Designing a minibinder against an Azospirillum DUF1311 protein

A methionine sits in a loop of this target, a DUF1311 domain-containing protein from Azospirillum, offering a hydrophobic side chain just beyond an aspartate, a glycine and a serine. A second acidic loop and nearby helices complete the site.

The target sequence is MTTRTRTVRWMAGTALLSVTLCATVGTGQAADGPGLAQRVLAQPAEPRPKDCDANMLSLKICAAAEFRQADKALNTAYQAARKEMPDDKARALLLDAQRAWLKYRDAMCEWEGDGLYRDGSMSGLVILNCLTRVTTEQAKALDNAIKP

The 94-residue starting binder is MKSIEVSFIDRDDPTRRKRVRLYFFDDQEAPARAVKAKERKFIRRQEAAARAGNPDALLNRQDVRALYRHYFQKAGLDFIGIVDAGTEPADDED

Co-folded model of the target and the binder:
Amino acid sequence: MTTRTRTVRWMAGTALLSVTLCATVGTGQAADGPGLAQRVLAQPAEPRPKDCDANMLSLKICAAAEFRQADKALNTAYQAARKEMPDDKARALLLDAQRAWLKYRDAMCEWEGDGLYRDGSMSGLVILNCLTRVTTEQAKALDNAIKP
Amino acid sequence: MKSIEVSFIDRDDPTRRKRVRLYFFDDQEAPARAVKAKERKFIRRQEAAARAGNPDALLNRQDVRALYRHYFQKAGLDFIGIVDAGTEPADDED
């Protein structure tokens, strides 16, 4: 019979789209897997409770939603900053800075939650609040840095 | 600086009610007292859930500190900290 012919292949092949910042930063440390923030973002979003203050689970669900919003705002701020860079060297410096900051975010918030609140049942809430706080601060810093 | 006191049945020793003092800046008093009221309501909900058969709903001191940090952050307030203010038997006064 006739072979399957693949004739119609027109690809809009312009690389270089918006980048989802990758969490791959390790250099051969044991099993570096996705970092803290990426593990949180990979979880399916839960439906928002009617009362975020009803119990510990509701607090965490609502805090996770706030972090997802802060992370989205950061990606928007990063893309805006990248667009304002005058050349490829400036873009590379921005990318290097953002990659270092992503490692800082994961390390800081893991320490703040599991280091300082290990003996409680709310270390997850502390982690989520830390992720939201430092992510919002970074988005603001990027926006401010490119203002005239 | 000013402070307010909060009490809770301690998950780590449910026969005891623990008290802590929450500190806040003088110019943040009204919203800090609103946060205290909100936190007290949350704590009492968890104590009710524990009486209804879910003892894991109880909070220890670290949970109470985390909860105050959470509410202060949401309100845009500066979190200073808490200190222990004593314990007492948790017998049923309420």

All structures and binding effects described here are computed, not measured.

The binder's first helix lays F42 against the target's D53, N55, M56, L59 and M122, while its second helix meets the target's 116–122 segment and the helices around it. Edits are always in the binder, and each mutant is compared with the parent sequence, the best design up to that point.

R33->E + R69->K appears inconsequential for predicted binding, so the parent stays. Position 33, in the first helix, has no steady target contact either way. In the second helix, lysine keeps R69's salt bridge to target E112 but gives up its hydrogen bond to target Y117. The positive charge may matter more here than arginine's particular shape.

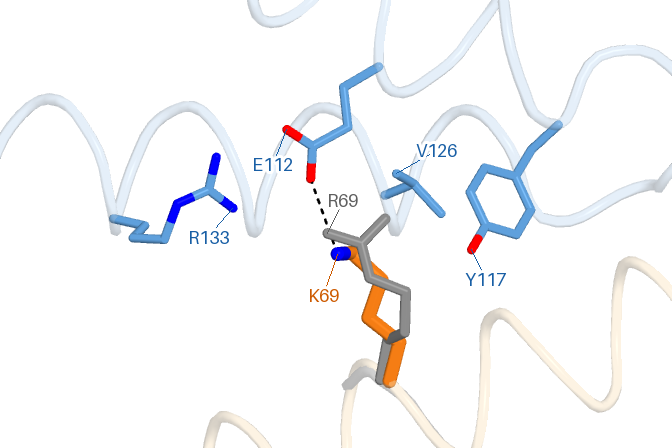
R69->K near target E112, Y117, V126 and R133, with the old side chain gray, the new one orange and target residues blue. The close-ups each come from a single predicted structure, whose polar contacts are dashed; only those that persist from model to model count as bonds in the text.

Relative to the parent, A57->G + Q62->R is predicted to strongly disfavor complex formation. Loop residue A57 only grazes target M56, whereas Q62, in the second helix, hydrogen-bonds to the backbone of target L116 and rests against Y117 and D119. The mutant cannot be placed reliably on the target. Arginine may crowd this spot, or glycine may loosen the loop.

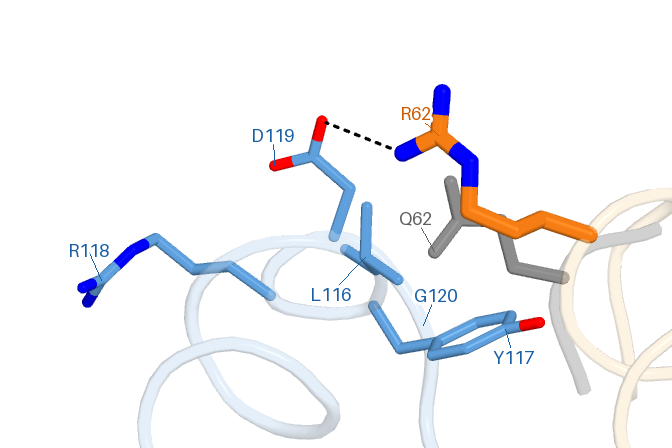
Q62->R beside target residues L116 through G120.

Introduced into the parent, N60->Q + Q73->D produces a loss in modelled binding. Lengthening loop residue 60 forfeits its hydrogen bond to the backbone of target D119. In the second helix, Q73 touches target N129 and bonds to its backbone, while the shorter aspartate finds no steady partner. Both positions plausibly depend on side-chain length.

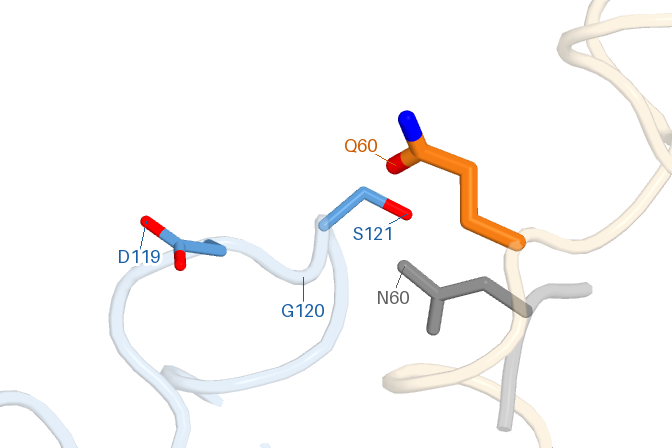
N60->Q beside target D119, G120 and S121.

F42->I + Y71->S greatly hurts predicted binding and yields no trustworthy complex. Two aromatic rings go at once: F42, which spans the target's hydrophobic patch, and Y71 of the second helix, which lies against target D53 and hydrogen-bonds to it. The smaller replacements probably leave gaps.

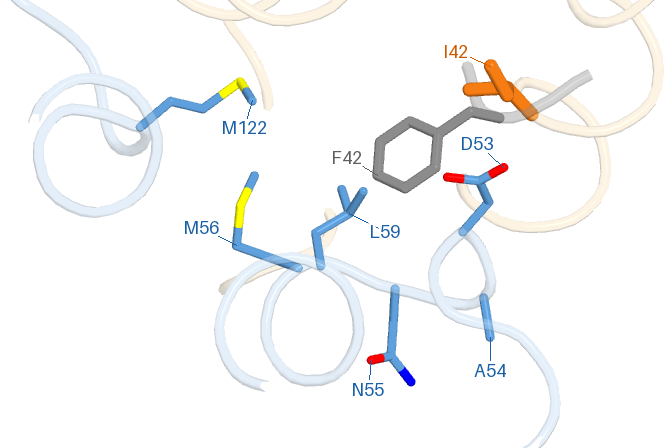
F42->I among target D53, N55, M56, L59 and M122.

Grafting F42->Q + N60->Y onto the parent is expected to loosen its grip sharply. Again the binding position is uncertain. Glutamine brings a polar amide to the target's methionines and leucine, and tyrosine puts a bulky ring where asparagine bonds to the backbone of target D119. Either could be responsible.

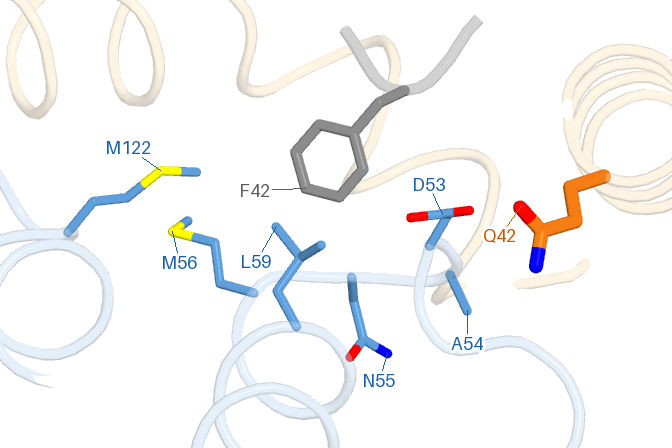
F42->Q, laid onto the earlier design's pose, near target M56, L59 and M122.

R45->K + D63->E appears highly detrimental to predicted binding, with no dependable arrangement of the two chains. In the parent, R45 of the first helix forms a salt bridge with target D51 and bonds to the backbone of D53. D63, in the second helix, hydrogen-bonds to the backbone of target S121 and M122 and to the serine side chain. Both edits preserve charge, which suggests that exact geometry matters at one or both positions.

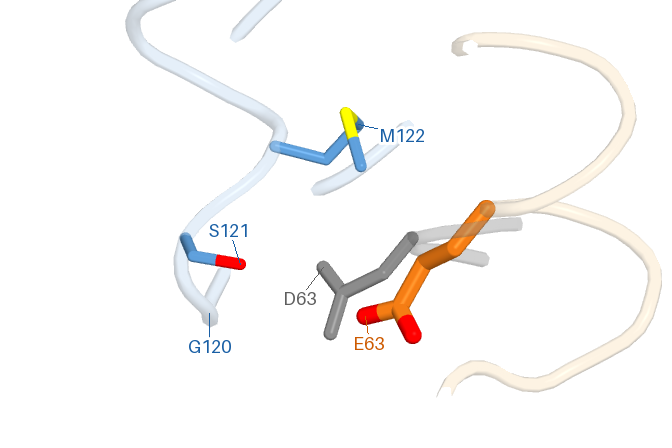
D63->E beside target G120, S121 and M122.

Relative to the parent, Y68->L + Q73->E seems to favor the modelled complex, and this mutant becomes the parent sequence. Position 68, in the second helix, makes no steady target contact before or after. E73 trades glutamine's contacts with target N129 for a salt bridge to R133, and binder H70 now touches target L59. A negative charge with glutamine's reach is an appealing explanation, although the leucine could contribute indirectly.

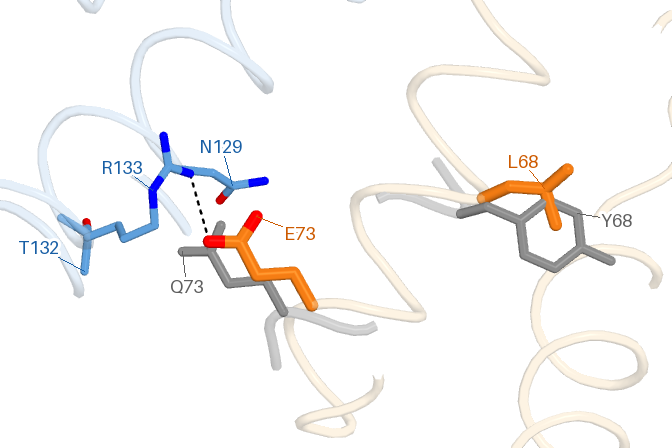
Q73->E and Y68->L, with target N129, T132 and R133.

Introduced into this new parent, R11->Y + F42->L + E73->D produces a predicted loss in binding. Loop residue 11 loses its hydrogen bond to target S121, and aspartate at 73 fails to hold the bridge to R133. Leucine at 42 still meets target N55 and M56 but no longer covers D53, L59 or M122, so hydrophobicity alone seems not to reproduce the ring's footprint.

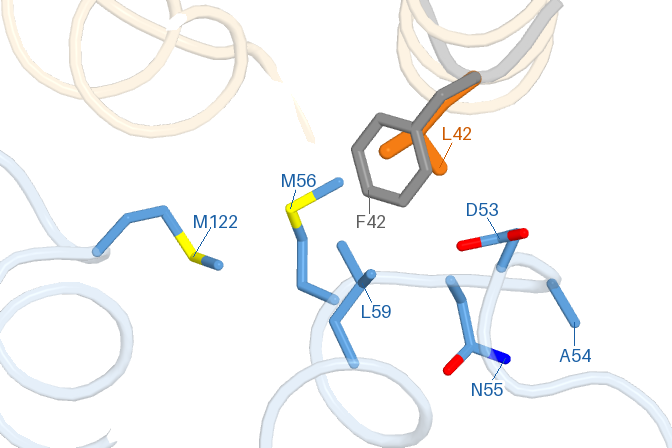
F42->L among target D53, N55, M56, L59 and M122.

K38->E + F42->E severely hurts computed binding, and no reliable complex emerges. K38, in the first helix, forms a salt bridge with target D53. The edits put two negative charges near that aspartate, one of them on the hydrophobic patch, so repulsion and the cost of burying charge are both likely.

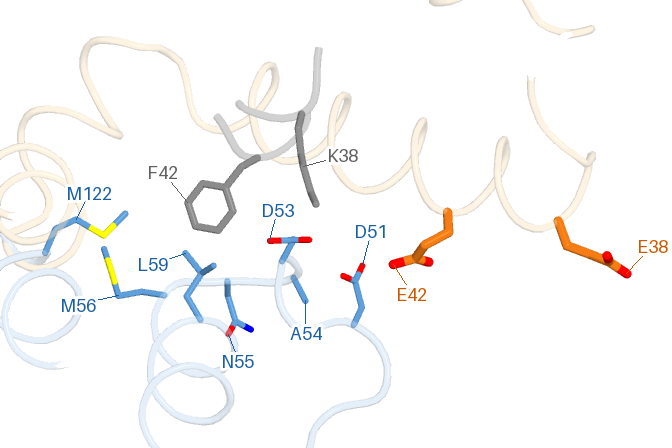
F42->E and K38->E, laid onto the earlier design's pose, near target D51, D53, M56 and M122.

Grafting R65->Y + A66->P + Y71->F onto the parent loosens its predicted grip. All three lie in the second helix. Position 65 only brushes target Y117 either way. Proline at 66 keeps contact with Y117 and swaps target M122 for V126, but lacking a backbone NH, it may strain the helix. F71 still lies against target D53 and adds L59, yet has no hydroxyl to bond with the aspartate.

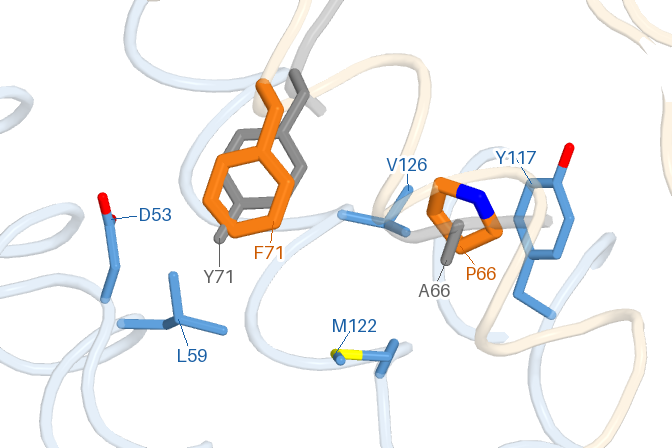
A66->P and Y71->F, with target D53, L59, Y117, M122 and V126.

Q62->S + I80->P + E88->G appears beneficial to predicted binding, and all three edits pass into the parent sequence. In the outgoing parent, Q62 simply rests on target Y117. Serine hydrogen-bonds to that residue's backbone and touches D119, while binder R65 gains a bond to the backbone of target L116 and settles against Y117. A small polar side chain may let the helix fit this loop better. Loop position 80 and strand position 88 have no steady target contact, though indirect effects remain possible.

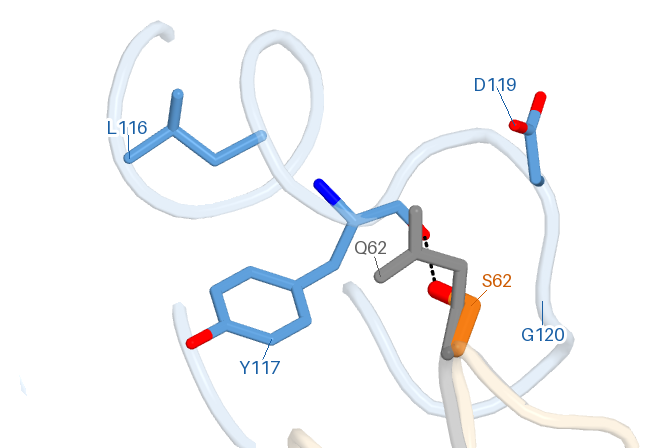
Q62->S beside target L116, Y117, D119 and G120.

Relative to that parent, K38->Y + R65->D is expected to strongly disfavor complex formation. K38 now only skims target D53, and tyrosine makes no steady contact. D65 touches and hydrogen-bonds to target Y117 but loses the bond to the L116 backbone, and binder F42 slips off target M122. These shifts hardly explain so large a drop; making the binder more negative against an acidic site may contribute.

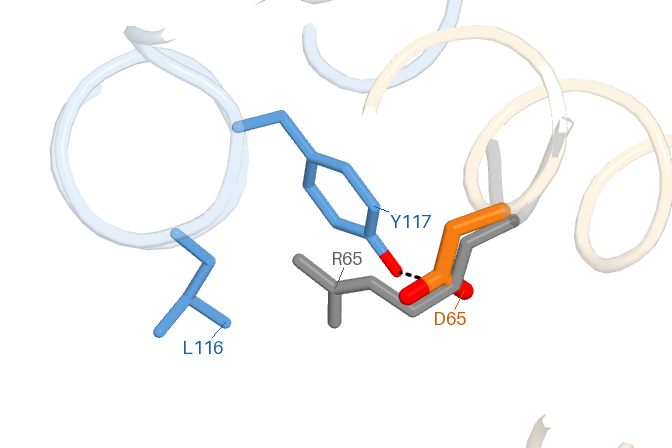
R65->D beside target L116 and Y117.

Introduced into the parent, K38->R + D63->M + R69->F produces a large loss in modelled binding. R38 forms a salt bridge with target D53, but methionine at 63 keeps only a contact with target M122 and none of aspartate's hydrogen bonds. F69 loses the salt bridge to target E112 and finds no other partner. The lost polar interactions probably outweigh the new one.

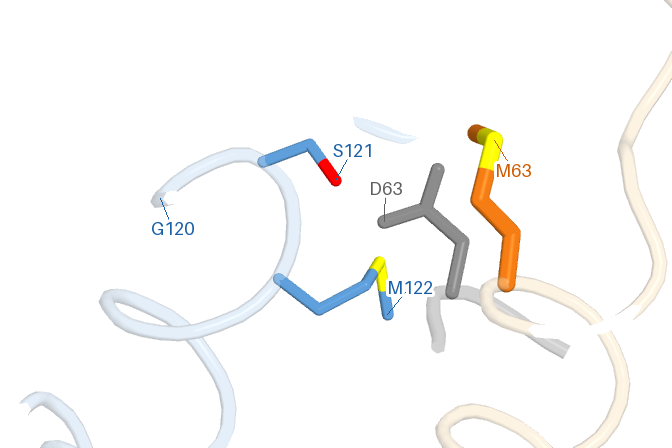
D63->M beside target G120, S121 and M122.

D63->A + A66->T + E73->D badly hurts predicted binding. Alanine at 63 touches target M122 but cannot hydrogen-bond to the loop through its side chain. T66 meets target M122 and V126 in place of Y117. E73 is only marginally in touch with target N129 and R133 in this parent, and D73 has no steady contact. Losing D63 is the likeliest cause, since every mutant replacing it fares much worse, though none changes it alone.

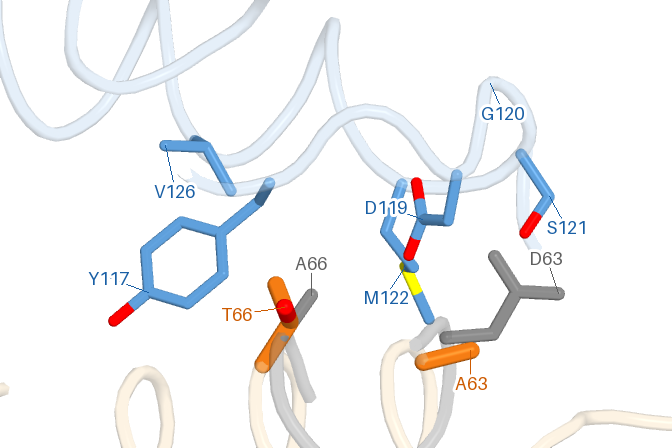
D63->A and A66->T, with target Y117, G120, S121, M122 and V126.

Grafting R11->F + Y71->Q onto the parent is predicted to loosen its grip. Phenylalanine cannot make R11's hydrogen bond to target S121, and glutamine scarcely reaches target D53. Binder F42 also loses target M122, and R45 its bridge to target D51, hinting that the edited residues help seat the wider interface.

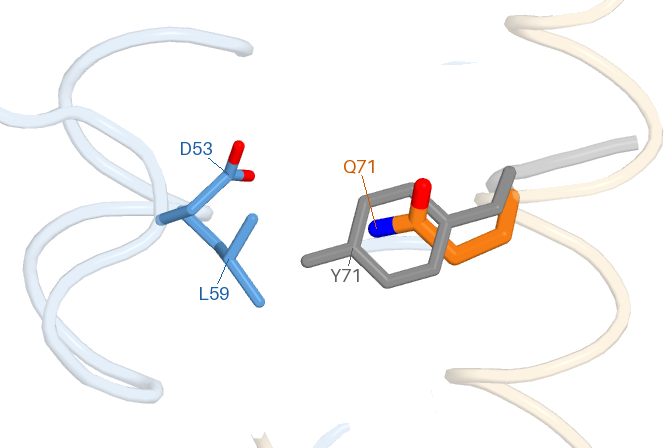
Y71->Q near target D53 and L59.

The best design overall carries Q62->S + Y68->L + Q73->E + I80->P + E88->G. It is predicted to bind better than the start, with a confidently modelled interface.

Its sequence is MKSIEVSFIDRDDPTRRKRVRLYFFDDQEAPARAVKAKERKFIRRQEAAARAGNPDALLNRSDVRALLRHYFEKAGLDFPGIVDAGTGPADDED

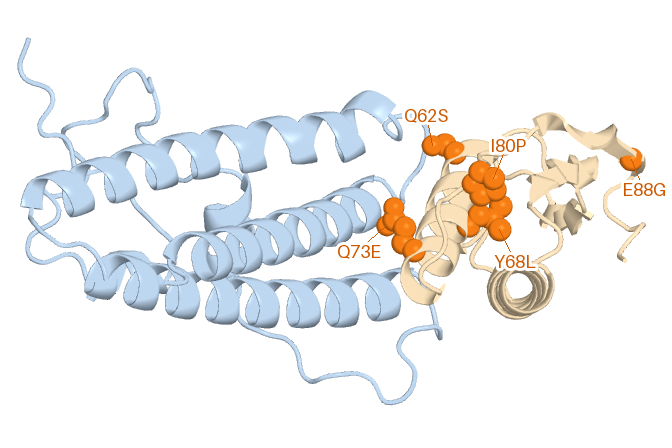
The final complex, with the target pale blue, the binder pale orange and side chains that differ from the start as orange spheres.

Because the edits come in groups, the lessons for single positions are inferences. The predictions favor phenylalanine at binder position 42, covering target M56, L59 and M122, and aspartate at 63, bonding to the backbone of target S121 and M122. Around that loop they favor R11, N60, a small polar residue at 62, arginine at 65 and alanine at 66. The target's acidic side chains suit R45 opposite D51, Y71 with its hydroxyl opposite D53, and arginine or lysine at 69 opposite E112. Glutamate looks preferable to aspartate at 73, although its bridge to target R133 does not persist in the final model.

The predictions argue against smaller or polar residues at 42, added negative charge near target D53, proline within the second helix, and any replacement of D63, even one that keeps its charge.